The target is dTDP-4-dehydrorhamnose 3,5-epimerase from an Actinomycetes bacterium.

Target sequence: MNQEHSRMKIKPGPIEGTHVWQMPHFQDVRGSLKKAYVAGESGSFPVPFQMFEHFFTYSKKNVFRGVHFQGDPHGVSKIVSIVQGKATDFLLDFREDSATYGNLKIQGMNSENPVSIYIPIGVAHGYIALENETIMSYKFDGFFCANCDGGISGEVINDYLPIDFAATIRSERDMNLQRVDSFKYETSCKR

Starting minibinder sequence: MKKERVKKIRKRHRRVNRKLNKAFKKLVKEYKPDEEMVEELAAMNNAVMELLTERMEKEIKKVEQ

Modelled complex:
């Protein structure tokens, strides 16, 4: 039995307040089982996390999603995990008071590298699907709020993509995101 | 005094991270790596930043005790 893959060994990430782990996973003649989250284990999660929304994205090859965060007053932290396929995940720290402001994290994700990432409020997240039928799981510790939904054009990470950013498949929303040099987070919400 | 010591720790860390980010960007631009090499370079860069961030957090906690 491979005990290293049976526990959530959560480690600090390269961006302040992010955490990374390999999902506990088990494999036998039927295939595999992966645990994307295990609540209640001592030391399994250094920050309280209560899941309010859980959703999946299904992406074709070369779909780029992001880069997004949901800011205050309805700020949301999230856990992102790969379910199927292959993706390159990106985190950018836009929190001006962060010790890691401006840091970029690039993480390869697939069924043989089943990584989960905890992303605190204010860290922008995106990914590019490297295969058809790429499925990513998102757990939010709050509810989606369109007025607090922030985003920066993925153009900022063009040099790190396997294809030119202009050639990626994106939603209309993601095609119209602000450029990094003009980005300003604004919300009409009060709480 | 504790606030000033924490500010110095965070400022040093921020300065080091900016240098690392610049170096990583330069490597990617100069080598124009394929997808596999980008992931390998990113993994190495992540590991360095993870170590330094963890050390900063521990240092801050000691100051605040």
């Amino acid at each position: 039995m491979n005990q290293e893959h049976s526990r959530m060994k959560i480690k600090p990430g390269p961006i302040e307040g992010t955490h990374v782990w390999q999902m506990p996973h088990f494999q036998d003649v039927r295939g595999s089982l992966k645990k994307a989250y295990v609540a209640g284990e001592s030391g399994s999660f250094p920050v309280p996390f209560q899941m309010f929304e859980h959703f999946f994205t299904y992406s074709k090859k070369n779909v780029f999603r992001g880069v997004h965060f949901q800011g205050d007053p309805h700020g949301v932290s999230k856990i992102v995990s790969i379910v199927q396929g292959k993706a390159t995940d990106f985190l950018l720290d836009f929190r001006e008071d962060s010790a890691t402001y401006g840091n970029l994290k690039i993480q390869g994700m697939n069924s043989e590298n089943p990584v989960s990432i905890y992303i605190p409020i204010g860290v922008a997240h995106g990914y590019i699907a490297l295969e058809n039928e790429t499925i990513m799981s998102y757990k939010f510790d709050g509810f989606f709020c369109a007025n607090c939904d922030g985003g920066i054009s993925g153009e900022v990470i063009n040099d790190y993509l396997p294809i030119d950013f202009a050639a990626t498949i994106r939603s209309e929303r993601d095609m119209n995101l602000q450029r990094v040099d003009s980005f300003k987070y604004e919300t009409s919400c009060k709480r | 005094m504790k606030k000033e010591r924490v500010k110095k720790i965070r400022k040093r860390h921020r300065r080091v991270n900016r240098k690392l980010n610049k170096a990583f960007k330069k490597l990617v631009k100069e080598y124009k790596p394929d997808e596999e090499m980008v992931e390998e370079l990113a993994a190495m860069n992540n590991a360095v930043m993870e170590l330094l961030t963890e050390r900063m957090e521990k240092e801050i906690k000691k100051v605040e005790q």

Every structure and every effect on binding described here comes from a computational prediction, not a measurement.

## Candidate 1: position 21

We begin with aspartate in place of the binder's Asn21, and predicted affinity increases. On helix 1, the asparagine hydrogen-bonds to the target's Asn103 and Gly102 backbone. Aspartate still rests against Asn103 but bonds to the backbone of target Leu104, plausibly because a carboxylate is a good partner for a backbone NH. Binder Lys25 also meets Leu104, and binder Asn17 bonds to the target's Ala99 backbone. This candidate becomes the parent, the design we build on.

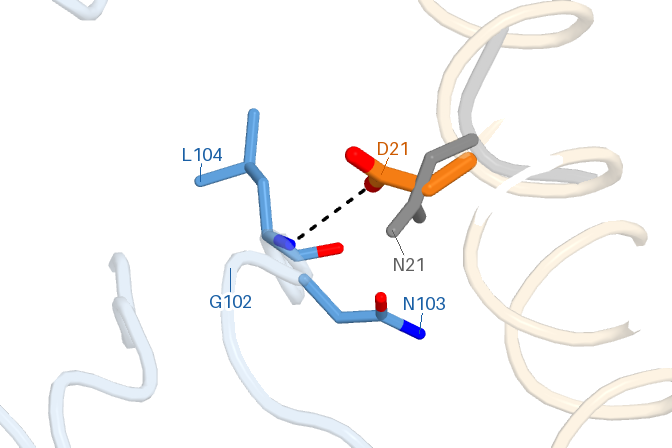
Aspartate in place of Asn21, with the old side chain gray, the new one orange, and target Gly102, Asn103 and Leu104 blue. Dashes in these pictures mark polar contacts in a single prediction; only those that persist from model to model count as bonds in the text.

## Candidate 2: position 17

Now put arginine in place of Asn17, a turn earlier on that helix. The result is expected to be a weaker binder. Arginine gives up the bond to the target's Ala99 backbone, lies along Ala99 and Thr100, and reaches over to bond with the Pro14 backbone. Binder Met49 also leaves target Asn103. Perhaps the side chain is too long for a position so near the target surface. We keep the parent.

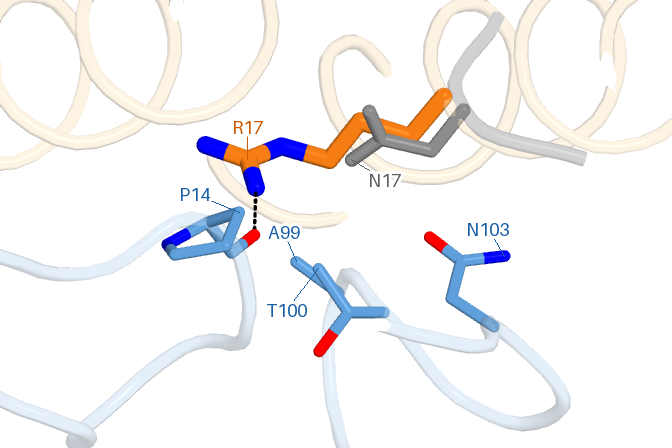
Arginine in place of Asn17, beside target Pro14, Ala99, Thr100 and Asn103.

## Candidate 3: position 14

With tyrosine in place of the binder's Arg14, predicted affinity is essentially unchanged. Either side chain leans from helix 1 onto target Ala99 and Tyr101. Tyrosine lacks the hydrogen bond to the target's Glu96 backbone, while binder Arg18 picks one up with target Asn103. That may compensate, or covering the surface may simply matter most here. Arg14 stays.

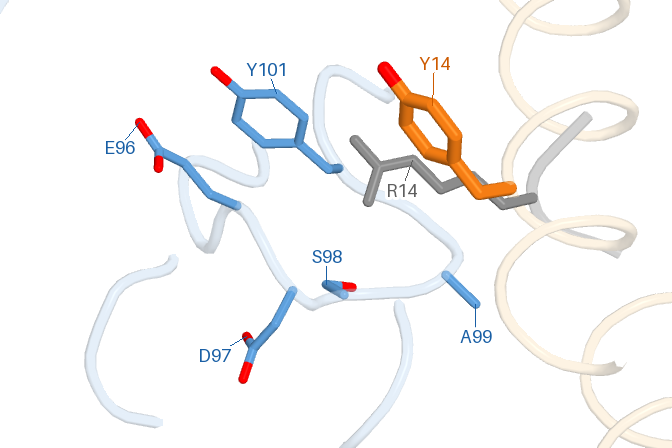
Tyrosine in place of Arg14, with target Glu96 through Ala99 and Tyr101.

## Candidate 4: position 10

Asparagine in place of Arg10, early in helix 1, is predicted to destabilize the complex severely. Arginine forms a salt bridge with target Glu16 and a hydrogen bond to the backbone of target Asp97. Asparagine makes no lasting contact at all. Being short and neutral, it presumably can neither reach this acidic patch nor complement its charge, and we leave it behind.

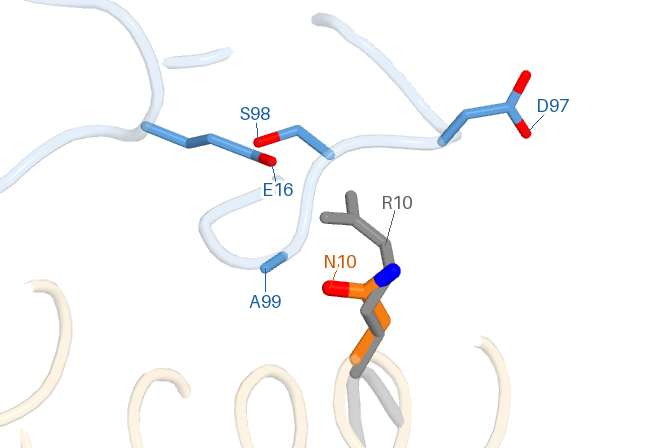
Asparagine in place of Arg10, near target Glu16, Asp97, Ser98 and Ala99.

## Candidate 5: position 17

Next comes serine in place of the binder's Asn17, and this candidate is predicted to bind more tightly. Serine keeps the bond to the target's Ala99 backbone and adds one to Asn103. A hydroxyl can both donate and accept hydrogen bonds, and its compactness seems to suit the space. Elsewhere, binder Arg14 bonds to the target's Ser98 backbone, and binder Glu54 meets target Pro12. Ser17 joins Asp21 in the parent.

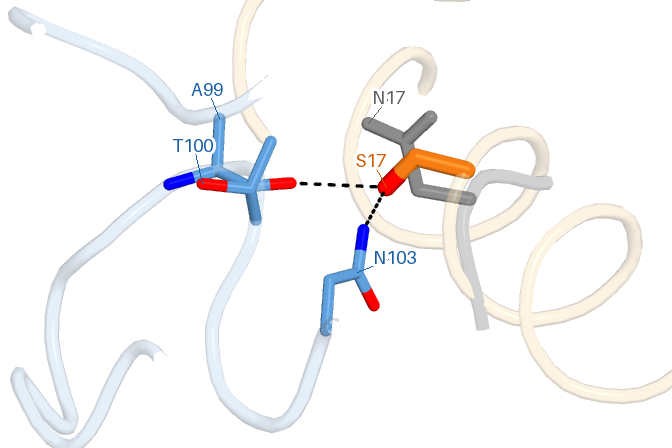
Serine in place of Asn17, alongside target Ala99, Thr100 and Asn103.

## Candidate 6: positions 35 and 46

On helix 2, we have aspartate in place of Glu35 and glycine in place of Asn46. Predicted affinity decreases. The shorter acid still touches target Pro162 but loses Leu130. Glycine gives up the asparagine's hydrogen bond to the target's Ile106 backbone, and most of its contact with Pro14. Glycine also tends to loosen helices. Either mutation could be responsible, and neither is kept.

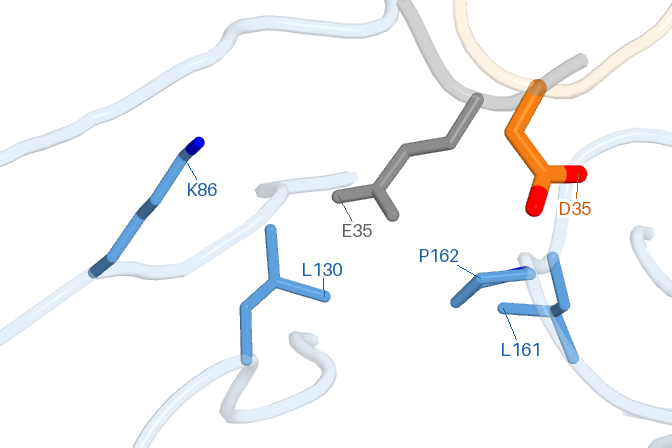
Aspartate in place of Glu35, with target Lys86, Leu130, Leu161 and Pro162.

## Candidate 7: positions 24 and 50

Take isoleucine in place of Phe24 on helix 1, with leucine in place of Glu50 on helix 2. This is expected to be a much weaker binder. The phenyl ring lies against target Ile106 and Tyr160, whereas isoleucine finds no stable partner. Leucine trades the glutamate's contacts with target Gly13 and Pro14 for Pro12, and the whole binder shifts. Losing an aromatic anchor is a plausible cause, though we cannot separate the mutations. The parent stands.

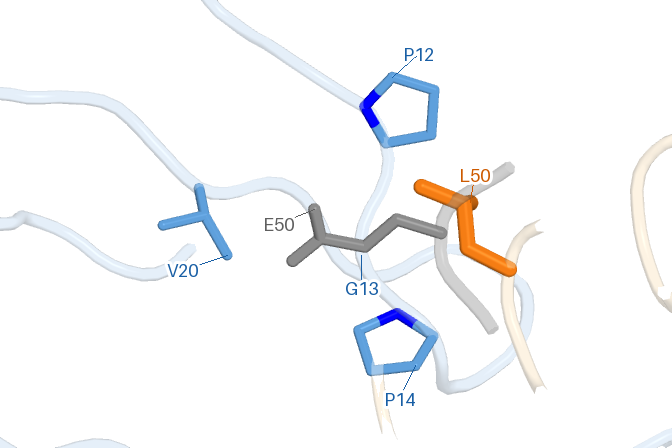
Leucine in place of Glu50, near target Pro12, Gly13, Pro14 and Val20.

## Candidate 8: positions 50 and 54

Glycine in place of Glu50 and lysine in place of Glu54, both on helix 2, are together predicted to destabilize the complex. Lysine touches target Pro12, as the glutamate does. Glycine, however, only grazes target Pro12 and Gly13, where Glu50 covers Gly13 and Pro14. That lost cover may matter, as may a more flexible helix or the reversed charge. We drop both.

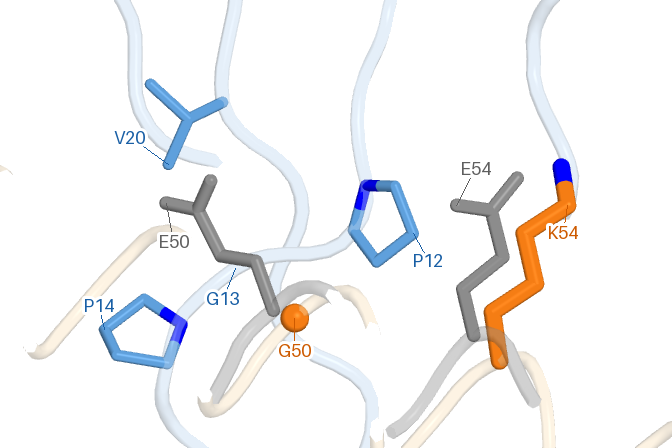
Glycine in place of Glu50 and lysine in place of Glu54, with target Pro12, Gly13 and Pro14.

## Candidate 9: positions 10 and 24

Here helix 1 carries methionine in place of Arg10 and asparagine in place of Phe24. Predicted affinity decreases sharply. Methionine loses the salt bridge to target Glu16 and the bond to Asp97. Asparagine leaves the target's hydrophobic Ile106 and Tyr160 and merely brushes Met175, and the binder settles in a different position. Removing both a charge pair and an aromatic contact probably leaves the helix poorly anchored. Neither mutation goes forward.

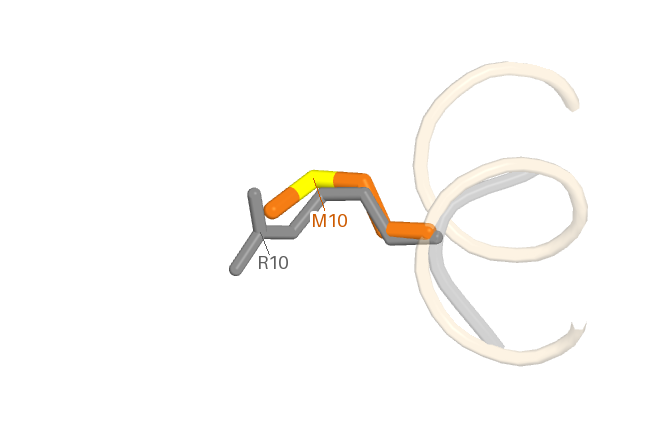
Methionine in place of Arg10, with the old binder laid onto the new pose and no target residue near enough to draw.

## Candidate 10: positions 13 and 18

With methionine in place of His13 and isoleucine in place of Arg18, the binder is predicted to bind far more weakly. Methionine touches target Ala99 just as histidine does, and neither residue at position 18 does more than skim the target. Nearby on helix 1, Ser17 loses its bond to target Asn103, but the contacts don't really explain so large a drop. We stay with the parent.

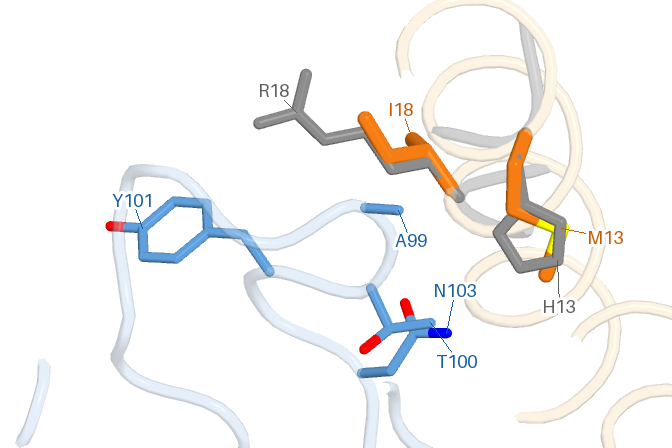
Methionine in place of His13 and isoleucine in place of Arg18, beside target Ala99, Thr100, Tyr101 and Asn103.

## Candidate 11: positions 21 and 25

Consider phenylalanine in place of Asp21 and glutamate in place of Lys25, on helix 1. The expected result is a weaker binder. The ring sits against target Asn103 and Leu104 but cannot make the aspartate's hydrogen bond. Glutamate loses the lysine's bond to the target's Gly102 backbone and its contact with Leu104, and hardly reaches Tyr160. This stretch of backbone appears to want matching polar partners, so Asp21 and Lys25 may suit it better. Both remain.

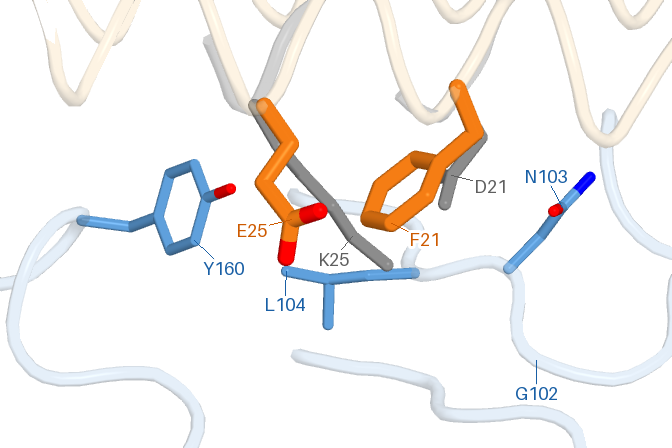
Phenylalanine in place of Asp21 and glutamate in place of Lys25, with target Gly102, Asn103, Leu104 and Tyr160.

## Candidate 12: position 10

Asparagine in place of Arg10 comes up again, now in the parent carrying Ser17, and predicted affinity decreases steeply. The links to target Glu16 and Asp97 disappear as before. This time binder His13 also loses target Ala99, and binder Arg14 loses target Ser98 and Tyr101, suggesting that Arg10 helps hold its neighbours against the loop. The arginine stays.

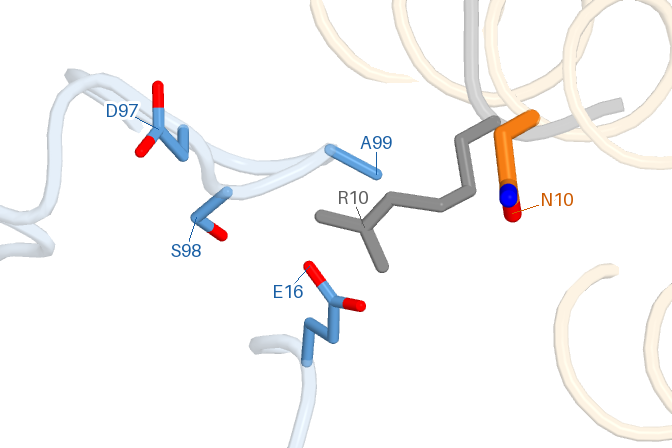
Asparagine in place of Arg10, shown with target Glu16 and Asp97 through Ala99.

## Candidate 13: position 50

Aspartate in place of the binder's Glu50 is predicted to destabilize the complex greatly. The charge is the same, but with one methylene fewer, close contact with target Gly13 and Pro14 fades to a glancing touch. Reach seems to matter, although it can't be the whole story, since the candidate with glycine here and Lys54 suffers less. We retain Glu50.

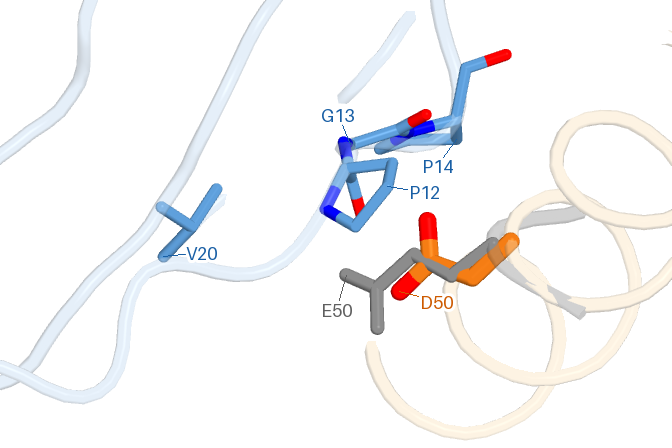
Aspartate in place of Glu50, next to target Pro12, Gly13, Pro14 and Val20.

## Candidate 14: positions 21 and 50

Now the binder has glutamine in place of both Asp21 and Glu50, and it is predicted to bind more weakly. Gln21 keeps the bond to the target's Leu104 backbone. Gln50 still covers target Gly13 and Pro14, and adds a bond to the Pro12 backbone. But binder Lys25 lets go of target Gly102 and Leu104. Possibly the charge on Asp21 helps position that lysine, though this pair doesn't isolate the effect. The parent is unchanged.

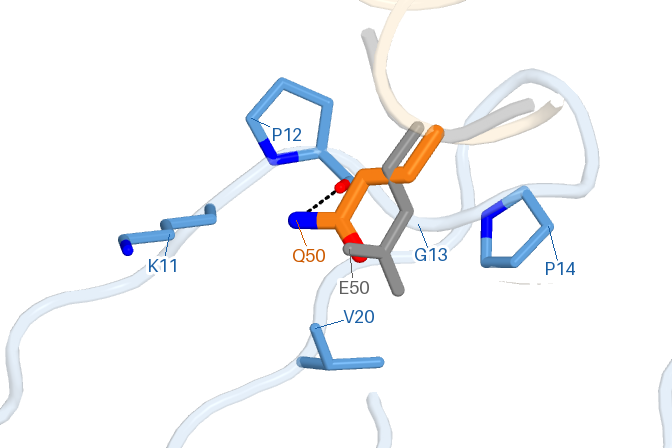
Glutamine in place of Glu50, with target Lys11 through Pro14 and Val20.

## Candidate 15: positions 35 and 53

Tyrosine in place of Glu35 and isoleucine in place of Thr53, on helix 2, give what is expected to be a stronger binder. Tyrosine retains target Leu130 and Pro162, extends over Tyr160 and Leu161, and hydrogen-bonds to Thr88. A ring with a polar tip looks well matched to this largely hydrophobic patch. Isoleucine exchanges the threonine's bond to the target's Pro14 backbone for contact with Glu16. We can't divide the credit, and both enter the parent.

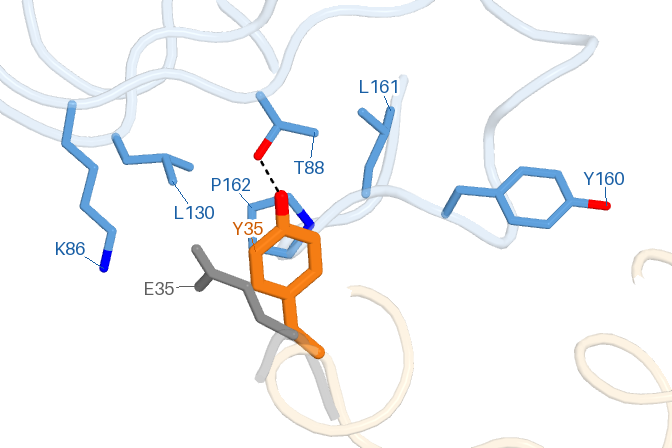
Tyrosine in place of Glu35, among target Thr88, Leu130, Tyr160, Leu161 and Pro162.

## Candidate 16: positions 17 and 18

On helix 1, threonine in place of Ser17 and glutamine in place of Arg18 leave predicted affinity about where it is. Threonine preserves the serine's bonds to target Ala99 and Asn103, as another small hydroxyl residue might. In the current parent, Arg18 bonds to the target's Gly102 backbone, and glutamine bonds to the Tyr101 backbone instead. It looks like an even trade, and we don't adopt it.

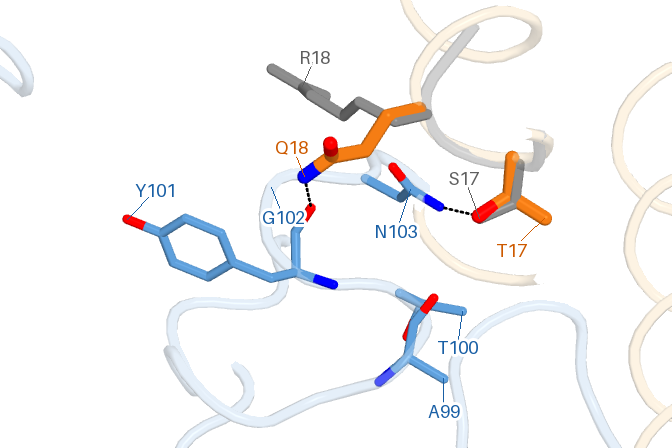
Threonine in place of Ser17 and glutamine in place of Arg18, beside target Ala99 through Asn103.

## Candidate 17: positions 18 and 57

Asparagine in place of Arg18 on helix 1, with aspartate in place of Glu57 on helix 2, is predicted to stabilize the complex. Asparagine replaces the arginine's contacts at target Gly102 with hydrogen bonds to the Tyr101 backbone and to Asn103. Either acid at position 57 only grazes target Pro12. The contacts point toward the short amide fitting this loop, but no candidate tests it alone. Both mutations are kept.

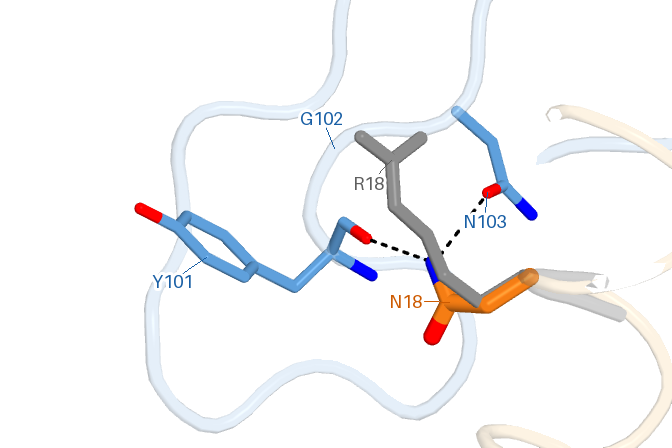
Asparagine in place of Arg18, with target Tyr101, Gly102 and Asn103.

## What the predictions favor

Candidate 17 is the best design overall, and it is predicted to bind far more tightly than the starting design. It carries Ser17, Asn18, Asp21, Tyr35, Ile53 and Asp57.

Final sequence: MKKERVKKIRKRHRRVSNKLDKAFKKLVKEYKPDYEMVEELAAMNNAVMELLIERMDKEIKKVEQ

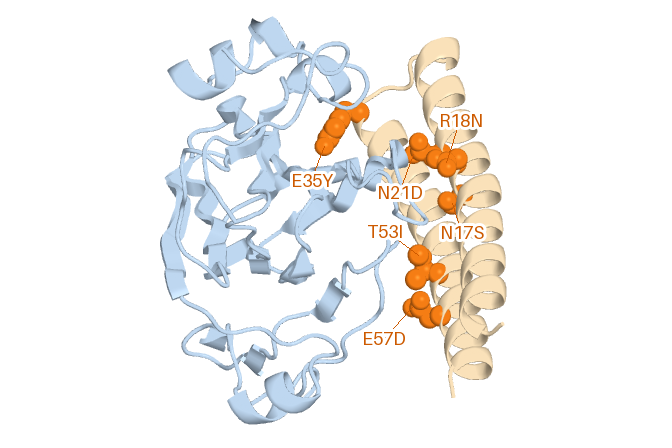
The final complex, with the target pale blue, the binder pale orange, and side chains that differ from the start as orange spheres.

So what does this target want? Along helix 1, the predictions favor a long, positive side chain at position 10, facing target Glu16. They favor short polar residues around target Asn103 and the neighbouring backbone: a hydroxyl at 17, an amide at 18 and a carboxylate at 21, with Lys25 alongside. Position 14 accepts arginine or tyrosine.

For the hydrophobic surface around target Tyr160, they favor the binder's aromatic Phe24 and Tyr35. Along helix 2, they favor Asn46 bonding to the target's Ile106 backbone, with Glu50 and Ile53 against the loop around target Pro14. The evidence for binder positions 18, 24, 25, 35, 46 and 53 comes only from paired mutations, so hold it more loosely.

The clearest things to avoid in the binder are removing Arg10, shortening Glu50 and putting a long arginine at 17. The paired mutations also argue against losing the ring at 24, placing glycine at 46 or 50, and making 13 and 18 hydrophobic together.